# Design review of a nanobody against a Bifidobacterium phage tail protein

This site on a phage tail protein from Bifidobacterium poses a problem of mixed chemistry. Aromatic and aliphatic side chains from strands, loops and a short helix lie beside charged groups and accessible backbone. A binder has to cover the nonpolar surface without leaving polar groups buried and unpaired. All structures and outcomes here are computed, and none comes from a binding measurement.

Target sequence: MSDVVSAVVYPGKLNLTAQQFEQIFGWQFSANTRVEATSPIVEWEDKKPTDKKKLFDGKPAYEARGLEAAALDPTTGEHELQVKGVKVRVRQPVSIPRWTAFVPEGNVTVTFSAFNGTLNCSVLVDNLVPVQRPQAK

Starting nanobody: QVQLQESGGGLVQAGGSLRLSCAASGTTGIVINDGWYRQAPGKQREWVAGIDFQGIIRYADFVKGRFTISRDNAKNTVFLQMNSLKPEDTAVYYCNRIVVTNSGITNPWGKGTQVTVSS

This is the structural model for those sequences.
Amino acid sequence: MSDVVSAVVYPGKLNLTAQQFEQIFGWQFSANTRVEATSPIVEWEDKKPTDKKKLFDGKPAYEARGLEAAALDPTTGEHELQVKGVKVRVRQPVSIPRWTAFVPEGNVTVTFSAFNGTLNCSVLVDNLVPVQRPQAK
Amino acid sequence: QVQLQESGGGLVQAGGSLRLSCAASGTTGIVINDGWYRQAPGKQREWVAGIDFQGIIRYADFVKGRFTISRDNAKNTVFLQMNSLKPEDTAVYYCNRIVVTNSGITNPWGKGTQVTVSS
């Protein structure tokens, strides 16, 4: 009867709800410039991009280049800790204003791979929604 | 293969303290997250606290301030210090680890340890 959702792994993936993503990682995404995620990620052949869309669980995705992940200090809610090496992808084309923190909505797929001891991470979200800055306590 | 074993549970009066331990063995790969969860009878398992691969610690709203998660990487052990315990904290507590390996991610769970807080 427990509806405990273990992160399903296959291979290198965690399939999470937005709530689980917030609990486990707590990352928010923002950029210093407007981010336009309007070009679908494409397959590559012979080290060149093709015009064939790469599919993620049967659907295309868009790379939100320029978004950086940050994890707020949960004690204060105002201190941002930089999280490096995270690529952000979205299920729909989006335009993200600068200086605004965004969090996932819907399903979140986190993909990890390790190569020569280096951890690579991407986050694929159904949608990104803005948050307001928390007030000082 | 990764195996997790919780310990430190038991019966304690309200206002008391317990320290849970989660001993991990067989971990090969990069640990992404260590977490504590709990499940009371008739309720869904709920997240309590976690520490990620960068050392960032997070707590559920209901336990923040009373519980402290920590990790000793040398001993491959994760702890949950629980202070100011309330009857509402009565549950089986589970630890959980997420590990990236050459063949993917594994997400093992411990078998749980009972915590009972009496009035």

Residues are numbered sequentially along each chain, not by an antibody scheme. Every swap is in the binder, and each step is made on, and compared with, the working design, meaning the best so far.

1. The swaps are F to H at position 53 in CDR2 and N to Q at position 107 in CDR3. F53 rests against target W27 and L119, while N107 grazes target S6 and A7. Predicted binding is reduced, and the starting design stays. The binder shifts, with Q107 reaching target L14 and H53 holding no lasting contact. A smaller, more polar ring probably suits this nonpolar patch less well, though either swap could contribute.

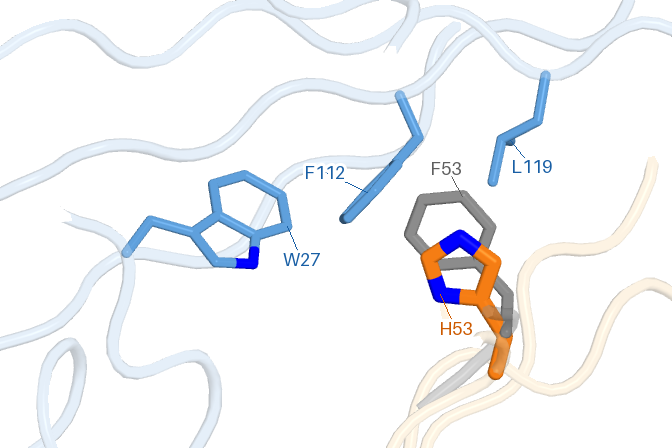
F to H at position 53 beside target W27, F112 and L119, with the old side chain gray, the new one orange and target residues blue. The close-ups each come from a single predicted structure, whose polar contacts are dashed; the text follows the consensus of the predictions, so the two can differ.

2. This step pairs I to A at position 56 in CDR2 with G to Q at position 104 in CDR3. I56 lies against target A71 and L81, and G104 brushes target P11 and G12. Computed binding goes down sharply, so neither swap is kept. No reliable pose emerges. Alanine may be too short to cover the two strand residues, or losing glycine may strain CDR3.

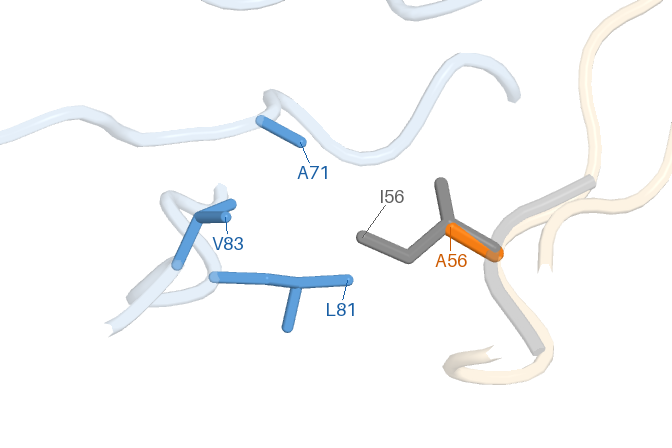
I to A at position 56, overlaid on the earlier pose, with target A71, L81 and V83.

3. I to D at position 56 comes with I to L at position 98 in CDR3. I56 covers target A71 and L81, and I98 meets target L14. The variant is a far poorer predicted binder and is set aside. Its placement is uncertain, leaving no contacts to interpret. A charge against nonpolar side chains seems the likelier cost, but the altered branching at 98 is not tested alone.

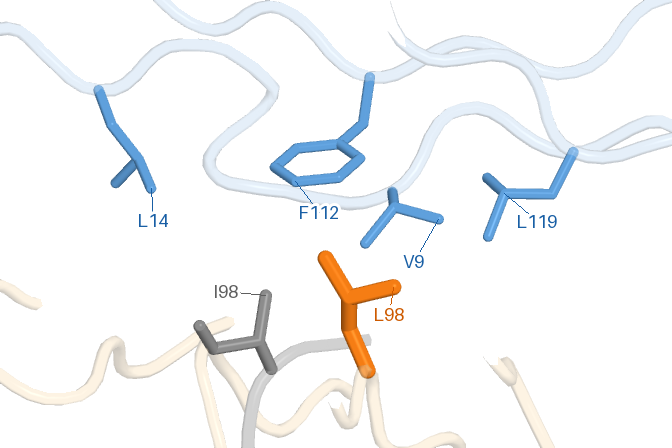
I to L at position 98, with target V9, L14, F112 and L119.

4. Both swaps fall in CDR3: T to S at position 101 and I to S at position 105. T101 has no persistent contact, whereas I105 lies across target V9, G12, K13 and L14. Predicted binding is improved, and this becomes the working design. S101 lightly touches target Y10 and P11, S105 skims target G12, K13 and L14, and binder F53 gains target F25. The thinner contact at 105 does not explain the gain, although the smaller residues may let the binder settle differently.

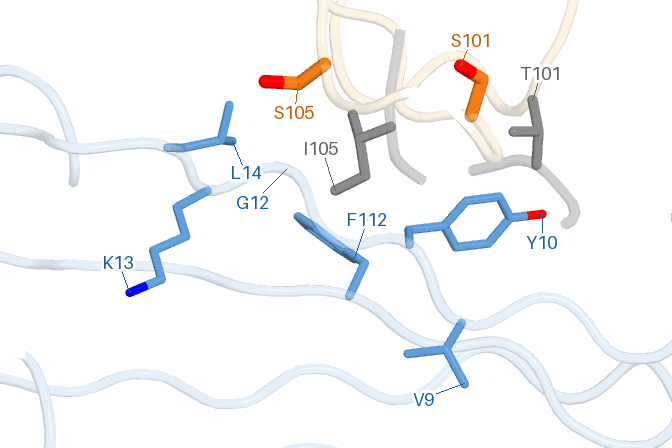
I to S at position 105 and T to S at position 101, with target V9, Y10, G12, K13, L14 and F112.

5. Next are R to H at position 58 in CDR2 and V to T at position 100 in CDR3. R58 hydrogen-bonds to the backbone of target E22 and leans on target G26, while V100 contacts target Y10 and F112. The pair is computed to be strongly unfavorable and is dropped. The binder takes a different pose, with H58 on target Y10 and T100 on target I24 and F25. Histidine probably lacks the reach for arginine's hydrogen bond, and threonine brings a hydroxyl to a formerly nonpolar contact.

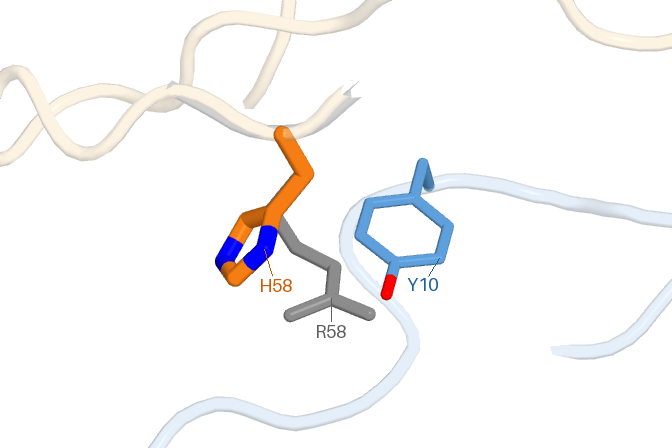
R to H at position 58 near target Y10, with the earlier binder overlaid on the variant's pose.

6. In CDR1, I to F at position 30 accompanies N to E at position 33. I30 sits against target Y10 and L119, and N33 against target I24. By the model, the result is much less likely to bind, and the working design stands. The variant cannot be placed with confidence. The ring may crowd position 30, or glutamate may be costly to bury beside a nonpolar helix residue.

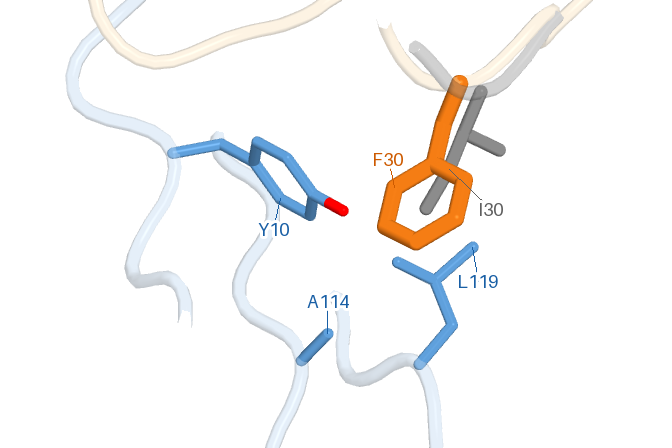
I to F at position 30, overlaid on the earlier pose, with target Y10, A114 and L119.

7. CDR3 receives S to P at position 103 and S to T at position 105. Both serines make glancing contacts, S103 with target P11 and S105 with target G12, K13 and L14. Computed binding goes down, so the serines remain. P103 brushes target Y10 and P11, and T105 presses on target G12. These contacts offer no clear explanation, though proline may restrict the loop's shape.

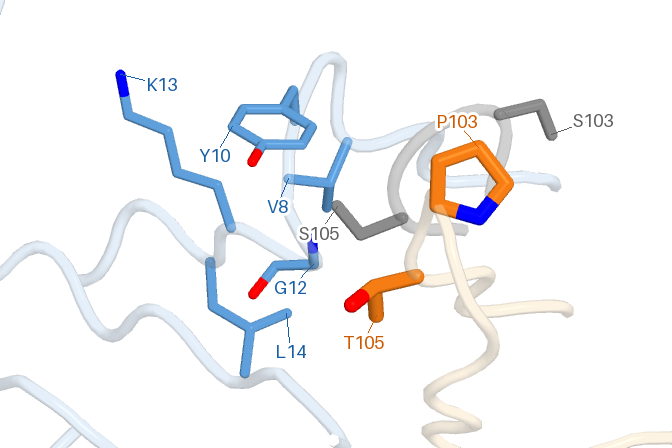
S to T at position 105 and S to P at position 103, with target V8, Y10, G12, K13 and L14.

8. F to Y at position 53 is combined with N to D at position 102 in CDR3. F53 now nestles among target F25, W27, F112 and L119, while N102 just reaches target Y10 and P11. This is a better predicted binder, and both swaps are carried forward. Y53 keeps the same partners, and D102 adds a faint touch on target V8. Tyrosine apparently preserves the aromatic fit, but such similar contacts do not reveal which swap helps.

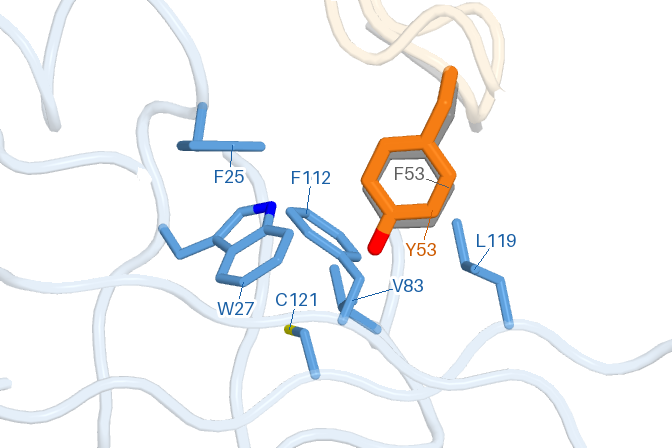
F to Y at position 53, with target F25, W27, V83, F112, L119 and C121.

9. The swaps are N to L at position 33 and Y to I at position 53. N33 meets target I24, and Y53 occupies the cluster of target F25, W27, F112 and L119. Predicted binding is reduced, and neither is adopted. In a different pose, L33 still meets target I24, but I53 only grazes target L119. A branched aliphatic chain probably cannot replace the broad face of a ring.

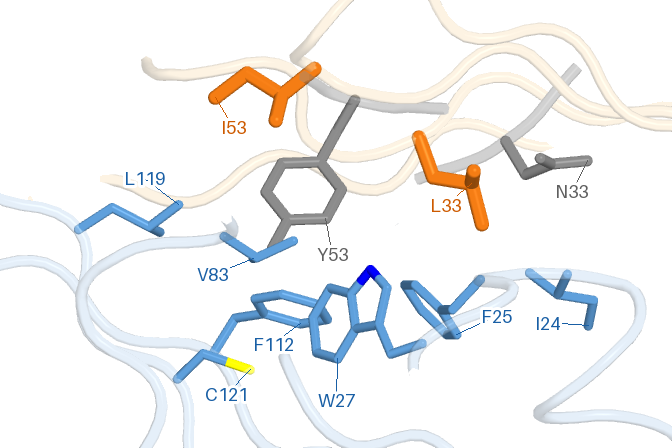
Y to I at position 53 and N to L at position 33, with target residues including I24, F25, W27, F112 and L119.

10. Here Y to I at position 53 is paired with D to N at position 102. Y53 sits in the target's aromatic cluster, and D102 skims target V8, Y10 and P11. Computed binding goes down steeply, leaving the working design as it is. There is no dependable pose. Both steps containing I53 lose ground, which points toward the missing ring, although reversing the swap at 102 may add to the cost.

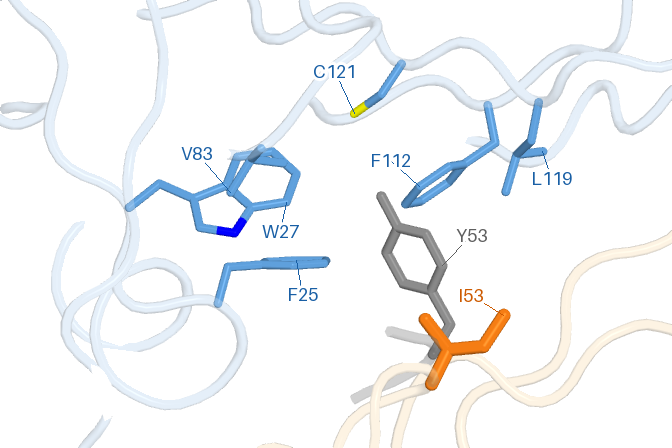
Y to I at position 53, with target F25, W27, V83, F112, L119 and C121.

11. N to S at position 33 joins Y to A at position 53. N33 contacts target I24, and Y53 contacts target F25, W27, F112 and L119. The combination is computed to be very unfavorable and is discarded. S33 scarcely reaches target I24, and A53 has no stable partner. As the binder shifts, its I30 loses target Y10 and its I56 loses target A71, suggesting that the ring helps seat both CDR1 and CDR2.

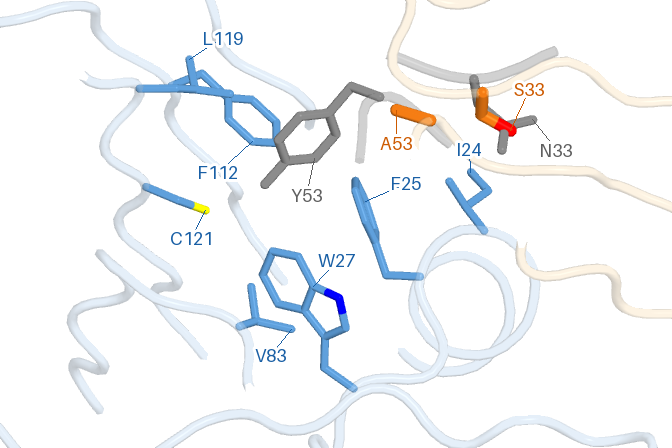
Y to A at position 53 and N to S at position 33, with target residues including I24, F25, W27, F112 and L119.

12. CDR1 takes I to Q at position 32 and N to F at position 33. I32 lies against target F25 and F112, and N33 against target I24. The model makes this variant far less likely to bind, so it is not kept. In a shifted pose, Q32 retains only target F112, F33 covers target I24 and F25, and binder S105 forms a backbone-to-backbone hydrogen bond with target Y10. However, binder I30 loses target Y10, and binder Y53 loses target F25 and L119. The added ring may displace its neighbors, while glutamine is probably too polar for the aromatic surface.

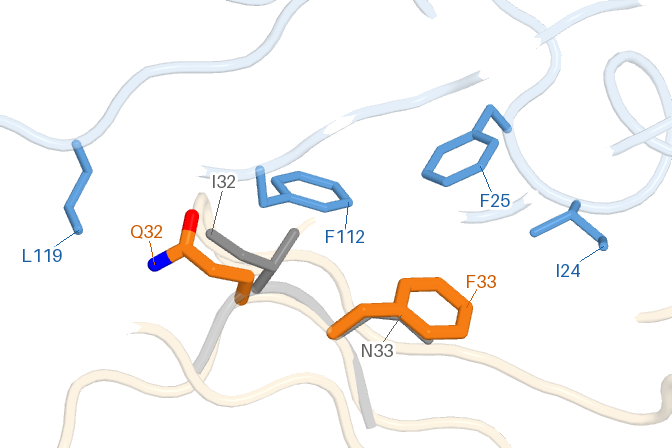
I to Q at position 32 and N to F at position 33 near target I24, F25, F112 and L119, with the earlier binder overlaid on the variant's pose.

13. N to S at position 33 now comes with S to I at position 105. N33 rests on target I24, and S105 at this stage hydrogen-bonds to the backbone of target K13. Computed binding goes up, and both swaps enter the working design. S33 only brushes target I24, while I105 spreads over target G12, K13, L14 and F112. Binder R58 gains a salt bridge with target E22, and binder Y53 gives up target F112. The new packing and charge pair may outweigh the losses. Since removing I105 is part of the gain in step 4, its value may depend on the surrounding sequence.

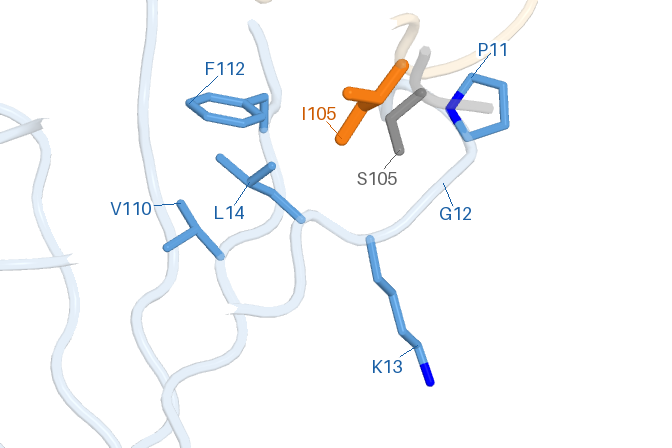
S to I at position 105, with target P11, G12, K13, L14, V110 and F112.

14. In CDR2, Y to D at position 53 accompanies Q to V at position 54. Y53 lies on target W27 and L119, and Q54 on target V83. Predicted binding is greatly reduced, and the working design holds. D53 finds no steady partner, and V54 just touches target L81. The pose shifts, parting binder I30 from target Y10 and breaking the hydrogen bond and salt bridge between binder R58 and target E22. A short, charged side chain probably cannot hold this nonpolar patch.

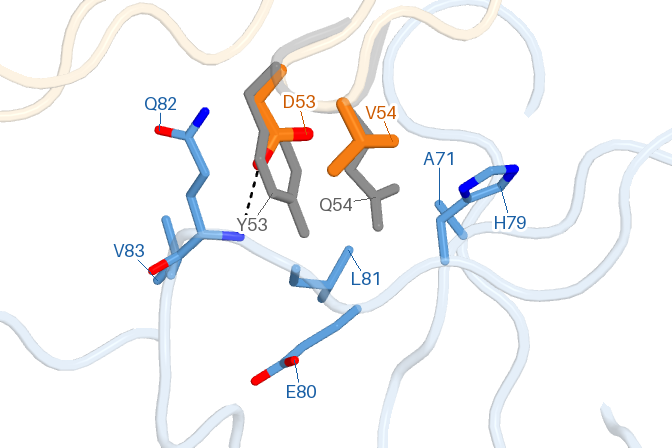
Y to D at position 53 and Q to V at position 54 near target A71 and H79 through V83, with the earlier binder overlaid on the variant's pose.

15. I to N at position 32 is paired with R to L at position 58. I32 contacts target F25 and F112. R58 lies on target G26 and engages target E22 through both a backbone hydrogen bond and a salt bridge. The variant is a much poorer predicted binder and is dropped. No trustworthy pose results. Asparagine probably suits the aromatic rings poorly, and leucine can make neither polar interaction, but the two effects cannot be separated.

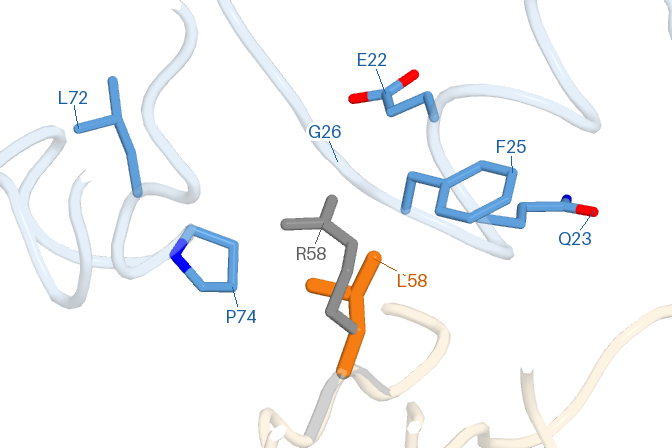
R to L at position 58, overlaid on the earlier pose, with target E22, Q23, F25, G26, L72 and P74.

The best design overall comes from step 13. It is a far better predicted binder than the start, with a confidently modelled interface. It carries N to S at position 33, F to Y at position 53, T to S at position 101 and N to D at position 102, with isoleucine restored at 105.

Final nanobody: QVQLQESGGGLVQAGGSLRLSCAASGTTGIVISDGWYRQAPGKQREWVAGIDYQGIIRYADFVKGRFTISRDNAKNTVFLQMNSLKPEDTAVYYCNRIVVSDSGITNPWGKGTQVTVSS

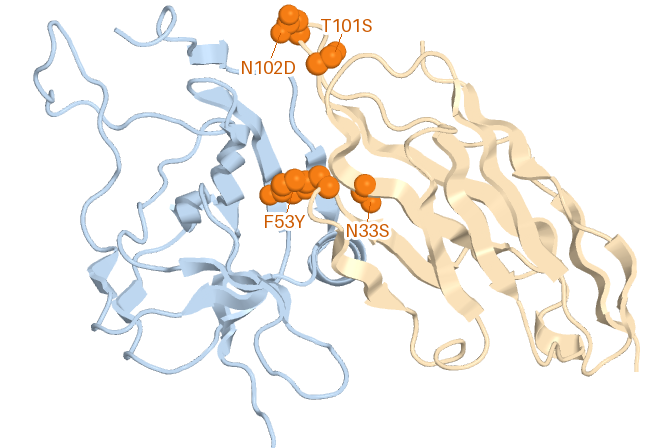
The final complex, with the target pale blue, the binder pale orange and side chains that differ from the start as orange spheres.

For this target, the predictions favor broad nonpolar coverage with a polar anchor. Because all swaps come in pairs, preferences at single positions are inferences. The best supported is tyrosine or phenylalanine at binder position 53, against target W27 and L119. Branched nonpolar binder residues supply most other packing: I30 on target Y10 and L119, I32 on target F25 and F112, I56 on target A71 and L81, I98 on target L14 and I24, and V100 on target Y10 and F112. The anchor is the long, positive R58 at target E22, while binder W47 and Q54 meet target Q23 and V83, respectively.

Favored designs carry serine or asparagine at 33 and isoleucine or serine at 105. The predictions argue against shrinking or removing the ring at 53, putting polar or charged residues at 32, 56 or 100, shortening 56, enlarging 30 or 33, and replacing the arginine at 58.